# Nanobody mutations at the surface of an ArsR family regulator

The target is an ArsR family transcriptional regulator from Bacillales.

Target sequence: MDNDIKQAIGIFKALGEENRMKITKILVTENNLCCTEISRELESIAGSTLSHHLKILTECGILSTYKDGTYKYYQVDHELLKRFAPFVLE

Starting nanobody, numbered sequentially along the chain: EVQLVESGGGLVQPGGSLRLSCTASGMVINNVDMGWYRQAPGNQRELAATISSLGSIKYADSVKGRFTISRDKNTVYLQMNSLKPEDTAVYYCHLNVVLKYRPNREYWGQGTQVTVSS

Predicted starting complex, target first:
Amino acid sequence: MDNDIKQAIGIFKALGEENRMKITKILVTENNLCCTEISRELESIAGSTLSHHLKILTECGILSTYKDGTYKYYQVDHELLKRFAPFVLE
Amino acid sequence: EVQLVESGGGLVQPGGSLRLSCTASGMVINNVDMGWYRQAPGNQRELAATISSLGSIKYADSVKGRFTISRDKNTVYLQMNSLKPEDTAVYYCHLNVVLKYRPNREYWGQGTQVTVSS
Repeated sequence: MDNDIKQAIGIFKALGEENRMKITKILVTENNLCCTEISRELESIAGSTLSHHLKILTECGILSTYKDGTYKYYQVDHELLKRFAPFVLE
Repeated sequence: EVQLVESGGGLVQPGGSLRLSCTASGMVINNVDMGWYRQAPGNQRELAATISSLGSIKYADSVKGRFTISRDKNTVYLQMNSLKPEDTAVYYCHLNVVLKYRPNREYWGQGTQVTVSS
């Protein structure tokens, strides 16, 4: 299987859910948010459900993380979105 | 952890050129402010050049027209032309992360020496 096609399938599966699309769009605009801050930007979502969605988005490569002190921050990979799902960037 | 790795310093004659680079690891530097500061012995650290998250560029007056800052992916560059002895300093890579709910987070490189001497 072509690695690009396999990667695209994972990305489409990840973005094919309403909350994960919302999370991705928030991070396109607000970048460098931790989990609690992402929760603050959403209208309503349970924290355990948010952690699940963040894991899925991170595993497929849409999000990357970095740690500063006790906080884990999330960033979108703009180049990945430009390549596979440019409509998310608007 | 976020790290900044600088390179490209050294000894050069007046009128010469050097290109500094700084590669960030541990985060993606899209949408962050980056720049170069310099510190000569006995002086305070001063701005040389910055490039904002939106691509806006600012230079110190003393380097305008001679230095060019640019960015490619996780690397920021400072092209230094027409170097003068007054440009002798330690050059520090700087990264400023603007945070919505917390004070901005700054990261600094360890510095690279630039010496302009005959």

Every structure and outcome described here is computed, and none is measured.

## N30→R, V32→T and L99→R

With two mutations in CDR1 and one in CDR3, predicted affinity increases. N30 only grazes the target, whereas R30 forms a salt bridge with target D77 and rests against E79. R99 keeps the leucine's packing on target Y73, adding a hydrogen bond to it and a salt bridge with D68. T32 makes no lasting contact. The arginines plausibly suit this acidic surface, but the three effects cannot be separated. This mutant becomes the reference, the best design so far, on which further mutations are made.

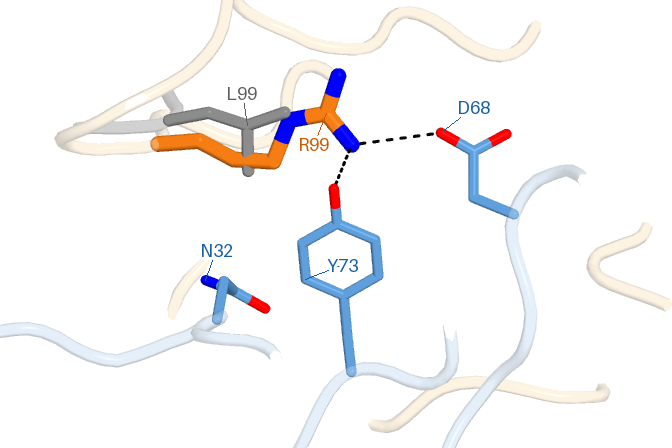
L99→R, with the old side chain in gray, the new one in orange and target N32, D68 and Y73 in blue. Each close-up shows one of several predicted models, with close polar atoms joined by dashes; the text follows the consensus of the predictions, so the two can differ.

## Y101→K

This CDR3 mutation is predicted to be neutral and is not kept. The tyrosine lies against target L33, E37, R40 and E41, hydrogen bonding to the last. Lysine instead pairs with E41 and makes a backbone hydrogen bond to target E30. The pose shifts, and binder R99 leaves target D68 and Y73 for E37, so gains and losses appear to cancel.

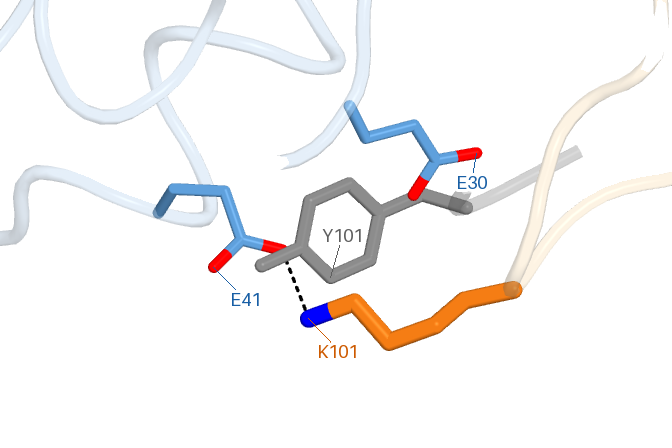
Y101→K beside target E30 and E41, with the old binder laid onto the new pose.

## R30→K

Predicted affinity falls sharply, and the reference stands. R30 engages target D77 and E79, but the lysine mutant cannot be placed reliably on the target. Since the charge is unchanged, arginine's longer reach or its broad, hydrogen-bonding guanidinium group may be what matters.

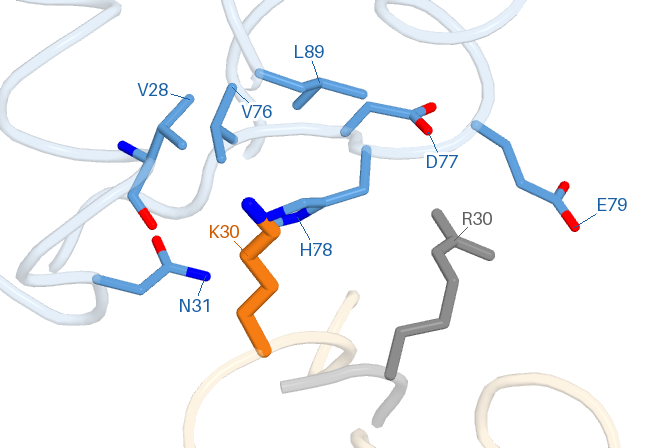
R30→K near target D77, H78 and E79, with the mutant laid onto the earlier pose.

## D33→N

This CDR1 mutation is computed to be favorable and enters the reference. Neither residue holds a steady contact with the target, so contacts do not explain the gain. Removing a negative charge may help against an acidic partner.

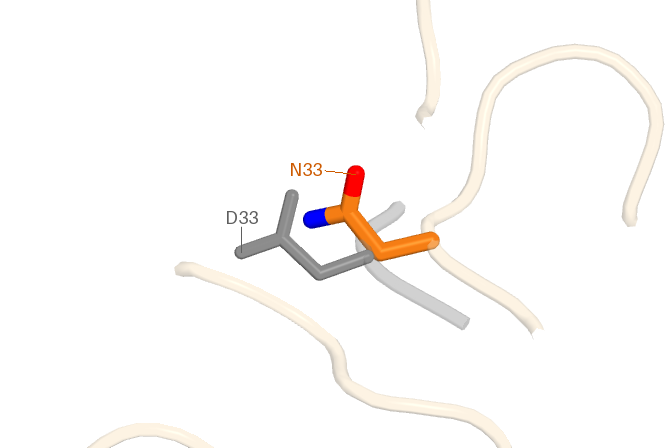
D33→N, with no target residue close enough to be drawn.

## V98→N

Predicted affinity is about the same, and V98 stays. Both residues make a backbone hydrogen bond to target N32, which suggests that the side chain matters little at this CDR3 position. Neighboring R99 moves its hydrogen bond from target Y73 to Y66.

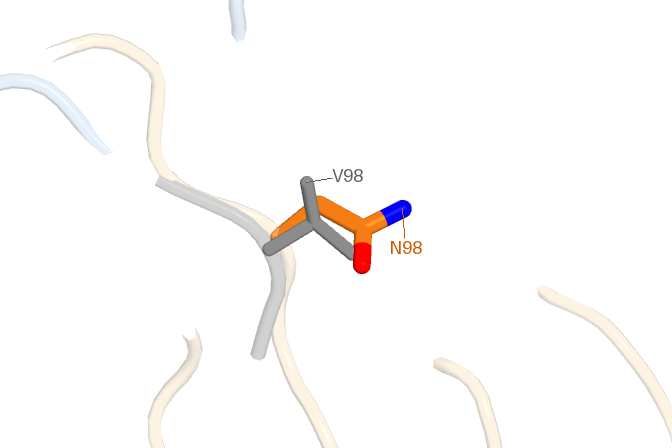
V98→N, shown without any target residue.

## M34→S

Predicted affinity rises greatly, making this mutant the reference. Position 34 of CDR1 has no stable target contact before or after. Nearby, however, binder R30 gains a salt bridge with target E79. Binder N31 gives up packing on target H78 for a hydrogen bond to target S64 and a backbone hydrogen bond to the target's own N31. The smaller residue probably acts indirectly, by letting the loop settle differently.

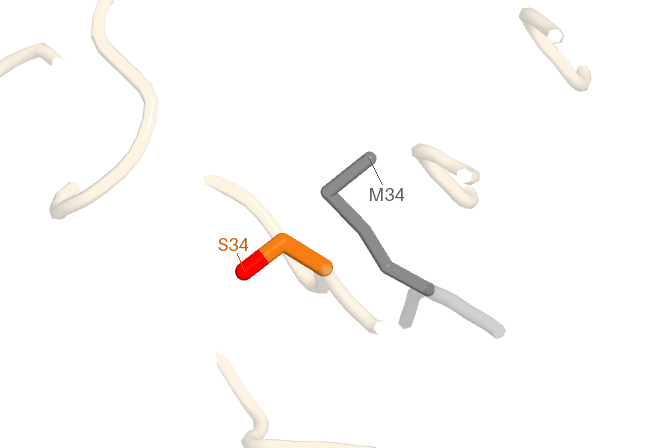
M34→S, with no target residue within drawing range.

## R102→K

This CDR3 exchange is predicted to be neutral, leaving the reference unchanged. Lysine reproduces both the salt bridge with target E37 and the packing against Y71 and Y73. Either long, positive side chain seems adequate.

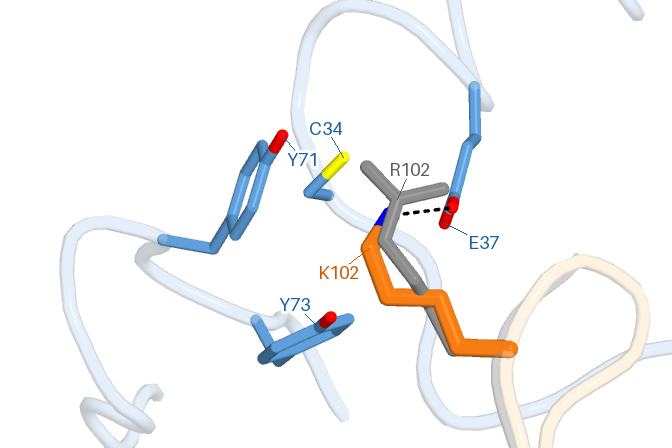
R102→K among target C34, E37, Y71 and Y73.

## V97→A

The mutant is superior by the score, and A97 is carried forward. Alanine rests on target N32 as valine does, while farther along CDR3, R105 gains packing against target D68. A smaller residue may ease the loop's fit, although the contacts offer only a partial explanation.

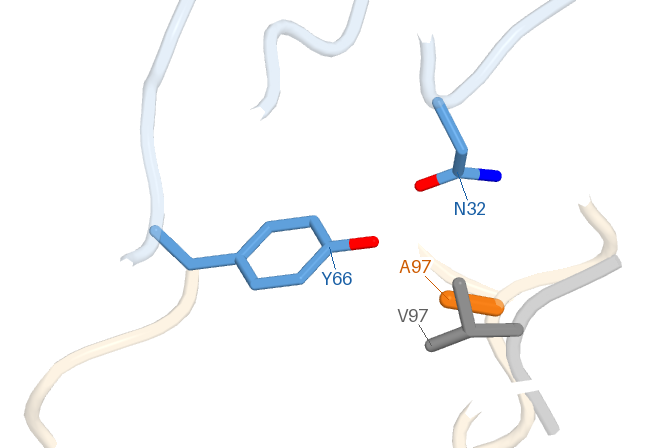
V97→A next to target N32 and Y66.

## T32→E

Predicted affinity decreases, so T32 is retained. Glutamate preserves the hydrogen bond to target Q75 and adds one to N32, but binder R99 loses its packing on N32 and trades its hydrogen bond to target Y73 for one to Y66. The added bond may not repay the cost of a longer, negative side chain near an acidic surface.

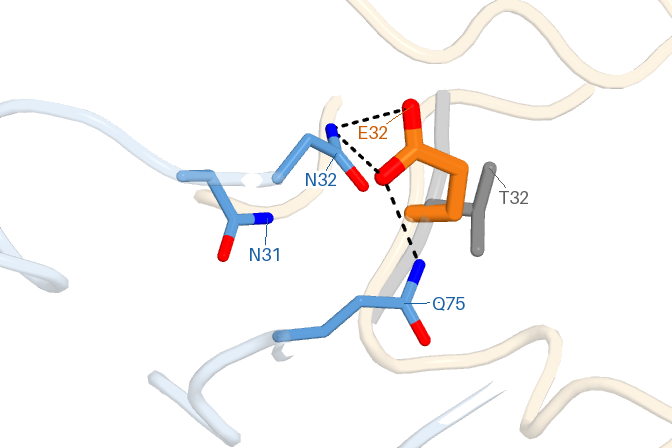
T32→E with target N31, N32 and Q75.

## V28→L

This CDR1 mutation is predicted to be strongly deleterious and is dropped. Valine sits against target S64. Leucine also reaches Q75 and D77, with a backbone hydrogen bond to Q75. Despite these and other new contacts, binder R30 loses its salt bridges with target D77 and E79, and the backbone bond between binder N31 and target N31 disappears. The extra bulk seems to displace its neighbors.

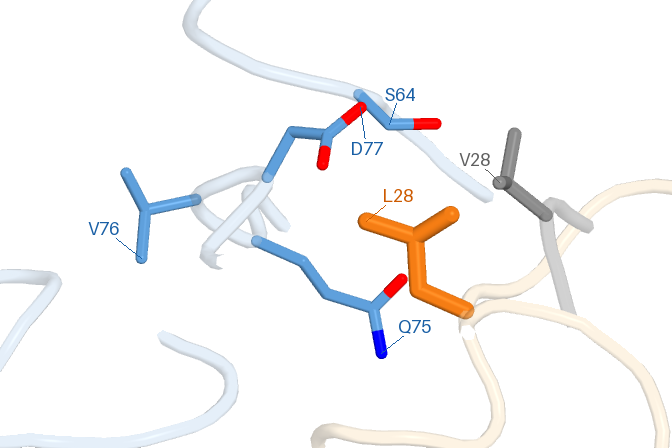
V28→L beside target S64, Q75, V76 and D77.

## V28→I

This mutant is far inferior by the score, and the reference holds. Isoleucine makes the same added contacts as leucine. The R30 salt bridges survive, but binder N31 loses its hydrogen bond to target S64 and its backbone bonds to target N31 and Q75, meeting target N31 in another way. Keeping valine's branching apparently does not compensate for greater size.

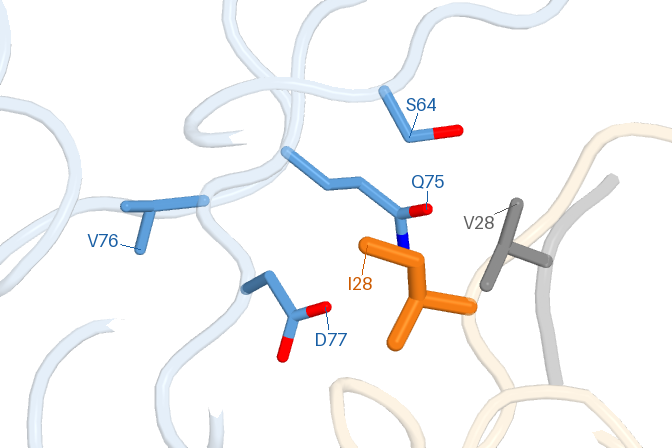
V28→I beside target S64, Q75, V76 and D77.

## R99→P

Proline is computed to be highly unfavorable and is not adopted. Arginine contacts target N32, D68 and Y73, whereas the mutant yields no trustworthy model of the complex. Proline removes the charge and constrains the backbone, and either change could upset CDR3.

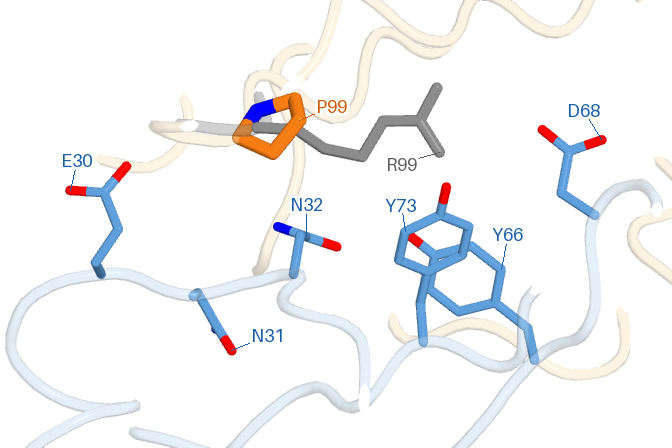
R99→P with target residues including N32, Y66, D68 and Y73.

## T32→I

Predicted affinity falls, and the reference keeps threonine. Lacking a hydroxyl, isoleucine merely brushes target Q75 where threonine hydrogen bonds to it. Binder N31 also loses its backbone bond to Q75. Together with the glutamate result, this suggests a preference for a small, uncharged polar residue.

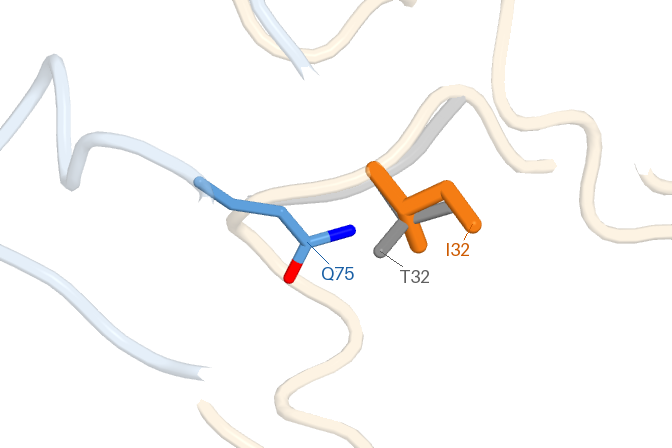
T32→I next to target Q75.

## R99→K

The effect is predicted to be neutral, and R99 remains. Lysine keeps the salt bridge with target D68 and the packing on Y73, but lacks the hydrogen bond to Y73 and the contact with N32. A positive charge on a long, flexible stem appears sufficient.

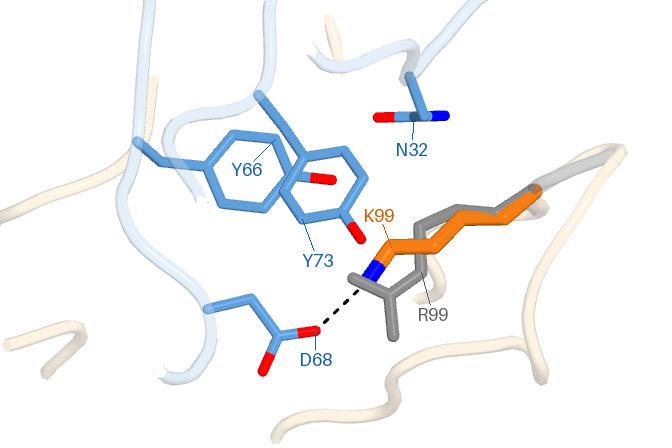
R99→K among target N32, Y66, D68 and Y73.

## Y107→H

Predicted affinity hardly changes, and the mutation is not carried forward. At the end of CDR3, tyrosine only skims target Y66, K67 and D68, and histidine makes no persistent contact. Binder R99 loses its hydrogen bond to target Y73, again at no evident cost.

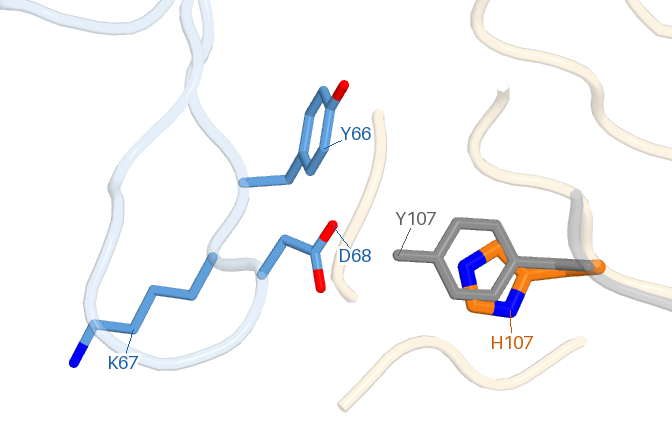
Y107→H near target Y66, K67 and D68.

## L54→I, Y101→F and R105→M

Together these mutations are computed to be unfavorable, and none is kept. In CDR2, I54 lies on target H78 as leucine does. F101 loses the tyrosine's hydrogen bond to target E41 and its packing on L33, E37 and R40. Also in CDR3, M105 rests against target Y66, D68 and Y73 but cannot replace the salt bridge with D68. Binder R99 switches from target D68 to E37, and binder R102 approaches the like charge of target R40. No single mutation can be assigned the loss.

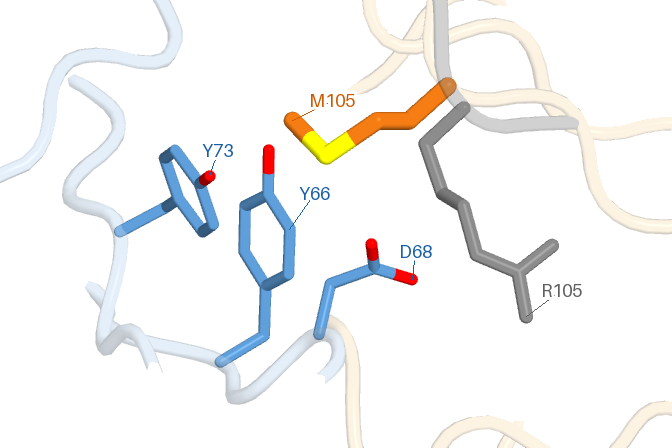
R105→M with target Y66, D68 and Y73.

## V28→Y

Predicted affinity decreases steeply, so valine stays. Tyrosine spreads beyond target S64 onto Q75, V76 and D77, while binder R30 loses its salt bridge with D77 and its packing on E79. As with leucine and isoleucine, the backbone bond between binder N31 and target N31 is lost, pointing to crowding of CDR1 as a common cause.

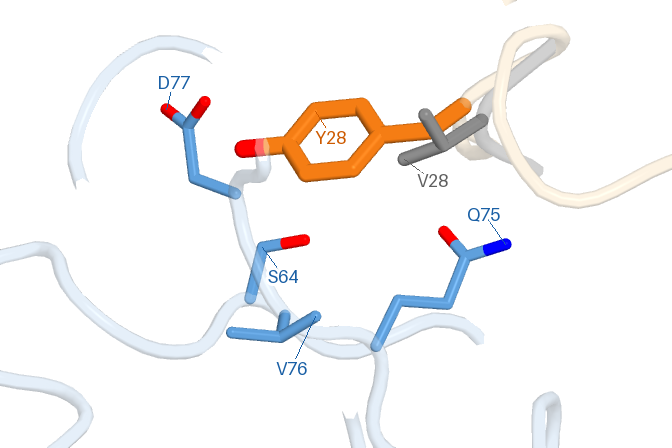
V28→Y beside target S64, Q75, V76 and D77, with the old binder laid onto the new pose.

## Y101→N

This mutation is predicted to be severely deleterious and is discarded. Asparagine retains none of the tyrosine's contacts with target L33, E37, R40 and E41, and binder R99 again moves from target D68 to E37. Lysine at position 101 tolerates that same move while still engaging E41, so reaching this glutamate may be the important feature.

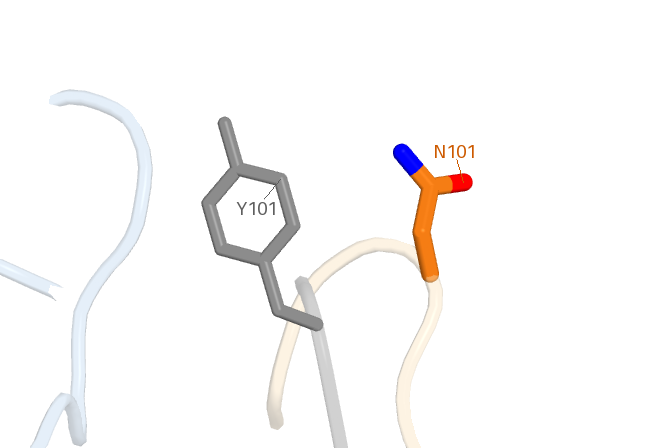
Y101→N, with the old binder laid onto the new pose and no target residue close enough to be drawn.

## The resulting design and what the target favors

The best design carries N30→R, V32→T, D33→N, M34→S, V97→A and L99→R. Its predicted affinity is far above that of the starting nanobody, and its interface is modelled with confidence.

Final sequence: EVQLVESGGGLVQPGGSLRLSCTASGMVIRNTNSGWYRQAPGNQRELAATISSLGSIKYADSVKGRFTISRDKNTVYLQMNSLKPEDTAVYYCHLNAVRKYRPNREYWGQGTQVTVSS

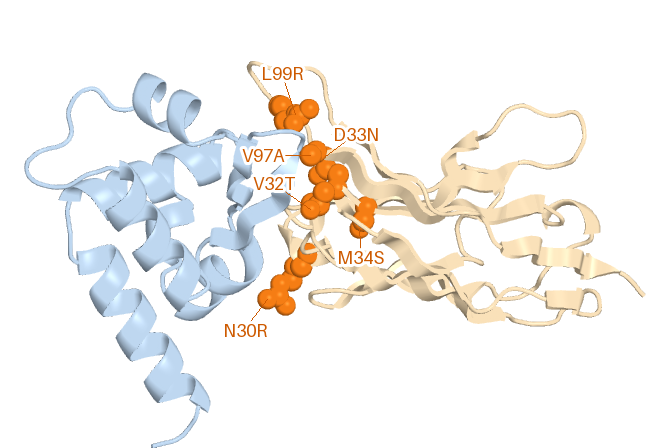
The final complex, with the target in pale blue, the binder in pale orange and side chains that differ from the start as orange spheres.

The predictions favor positive side chains facing the target's carboxylates. Binder R30 pairs with target D77 and E79, binder R99 and R105 with target D68, and binder K100 with target E41. Lysine serves about as well as arginine at positions 99 and 102, but not at 30. Position 101 favors a side chain that can reach and bond to target E41, such as tyrosine or lysine.

In CDR1, the models favor a compact valine at 28 and a threonine at 32 that bonds to target Q75. Between them, binder N31 is left free to bond to target N31, S64 and Q75. Neutral N33 and small S34 improve predicted affinity without steady contacts of their own, and in CDR3 alanine is preferred to valine at 97.

The predictions argue against larger residues at 28, glutamate or isoleucine at 32, proline at 99 and asparagine at 101. They also caution against adding contacts at one position when doing so disturbs the bonds its neighbors already make.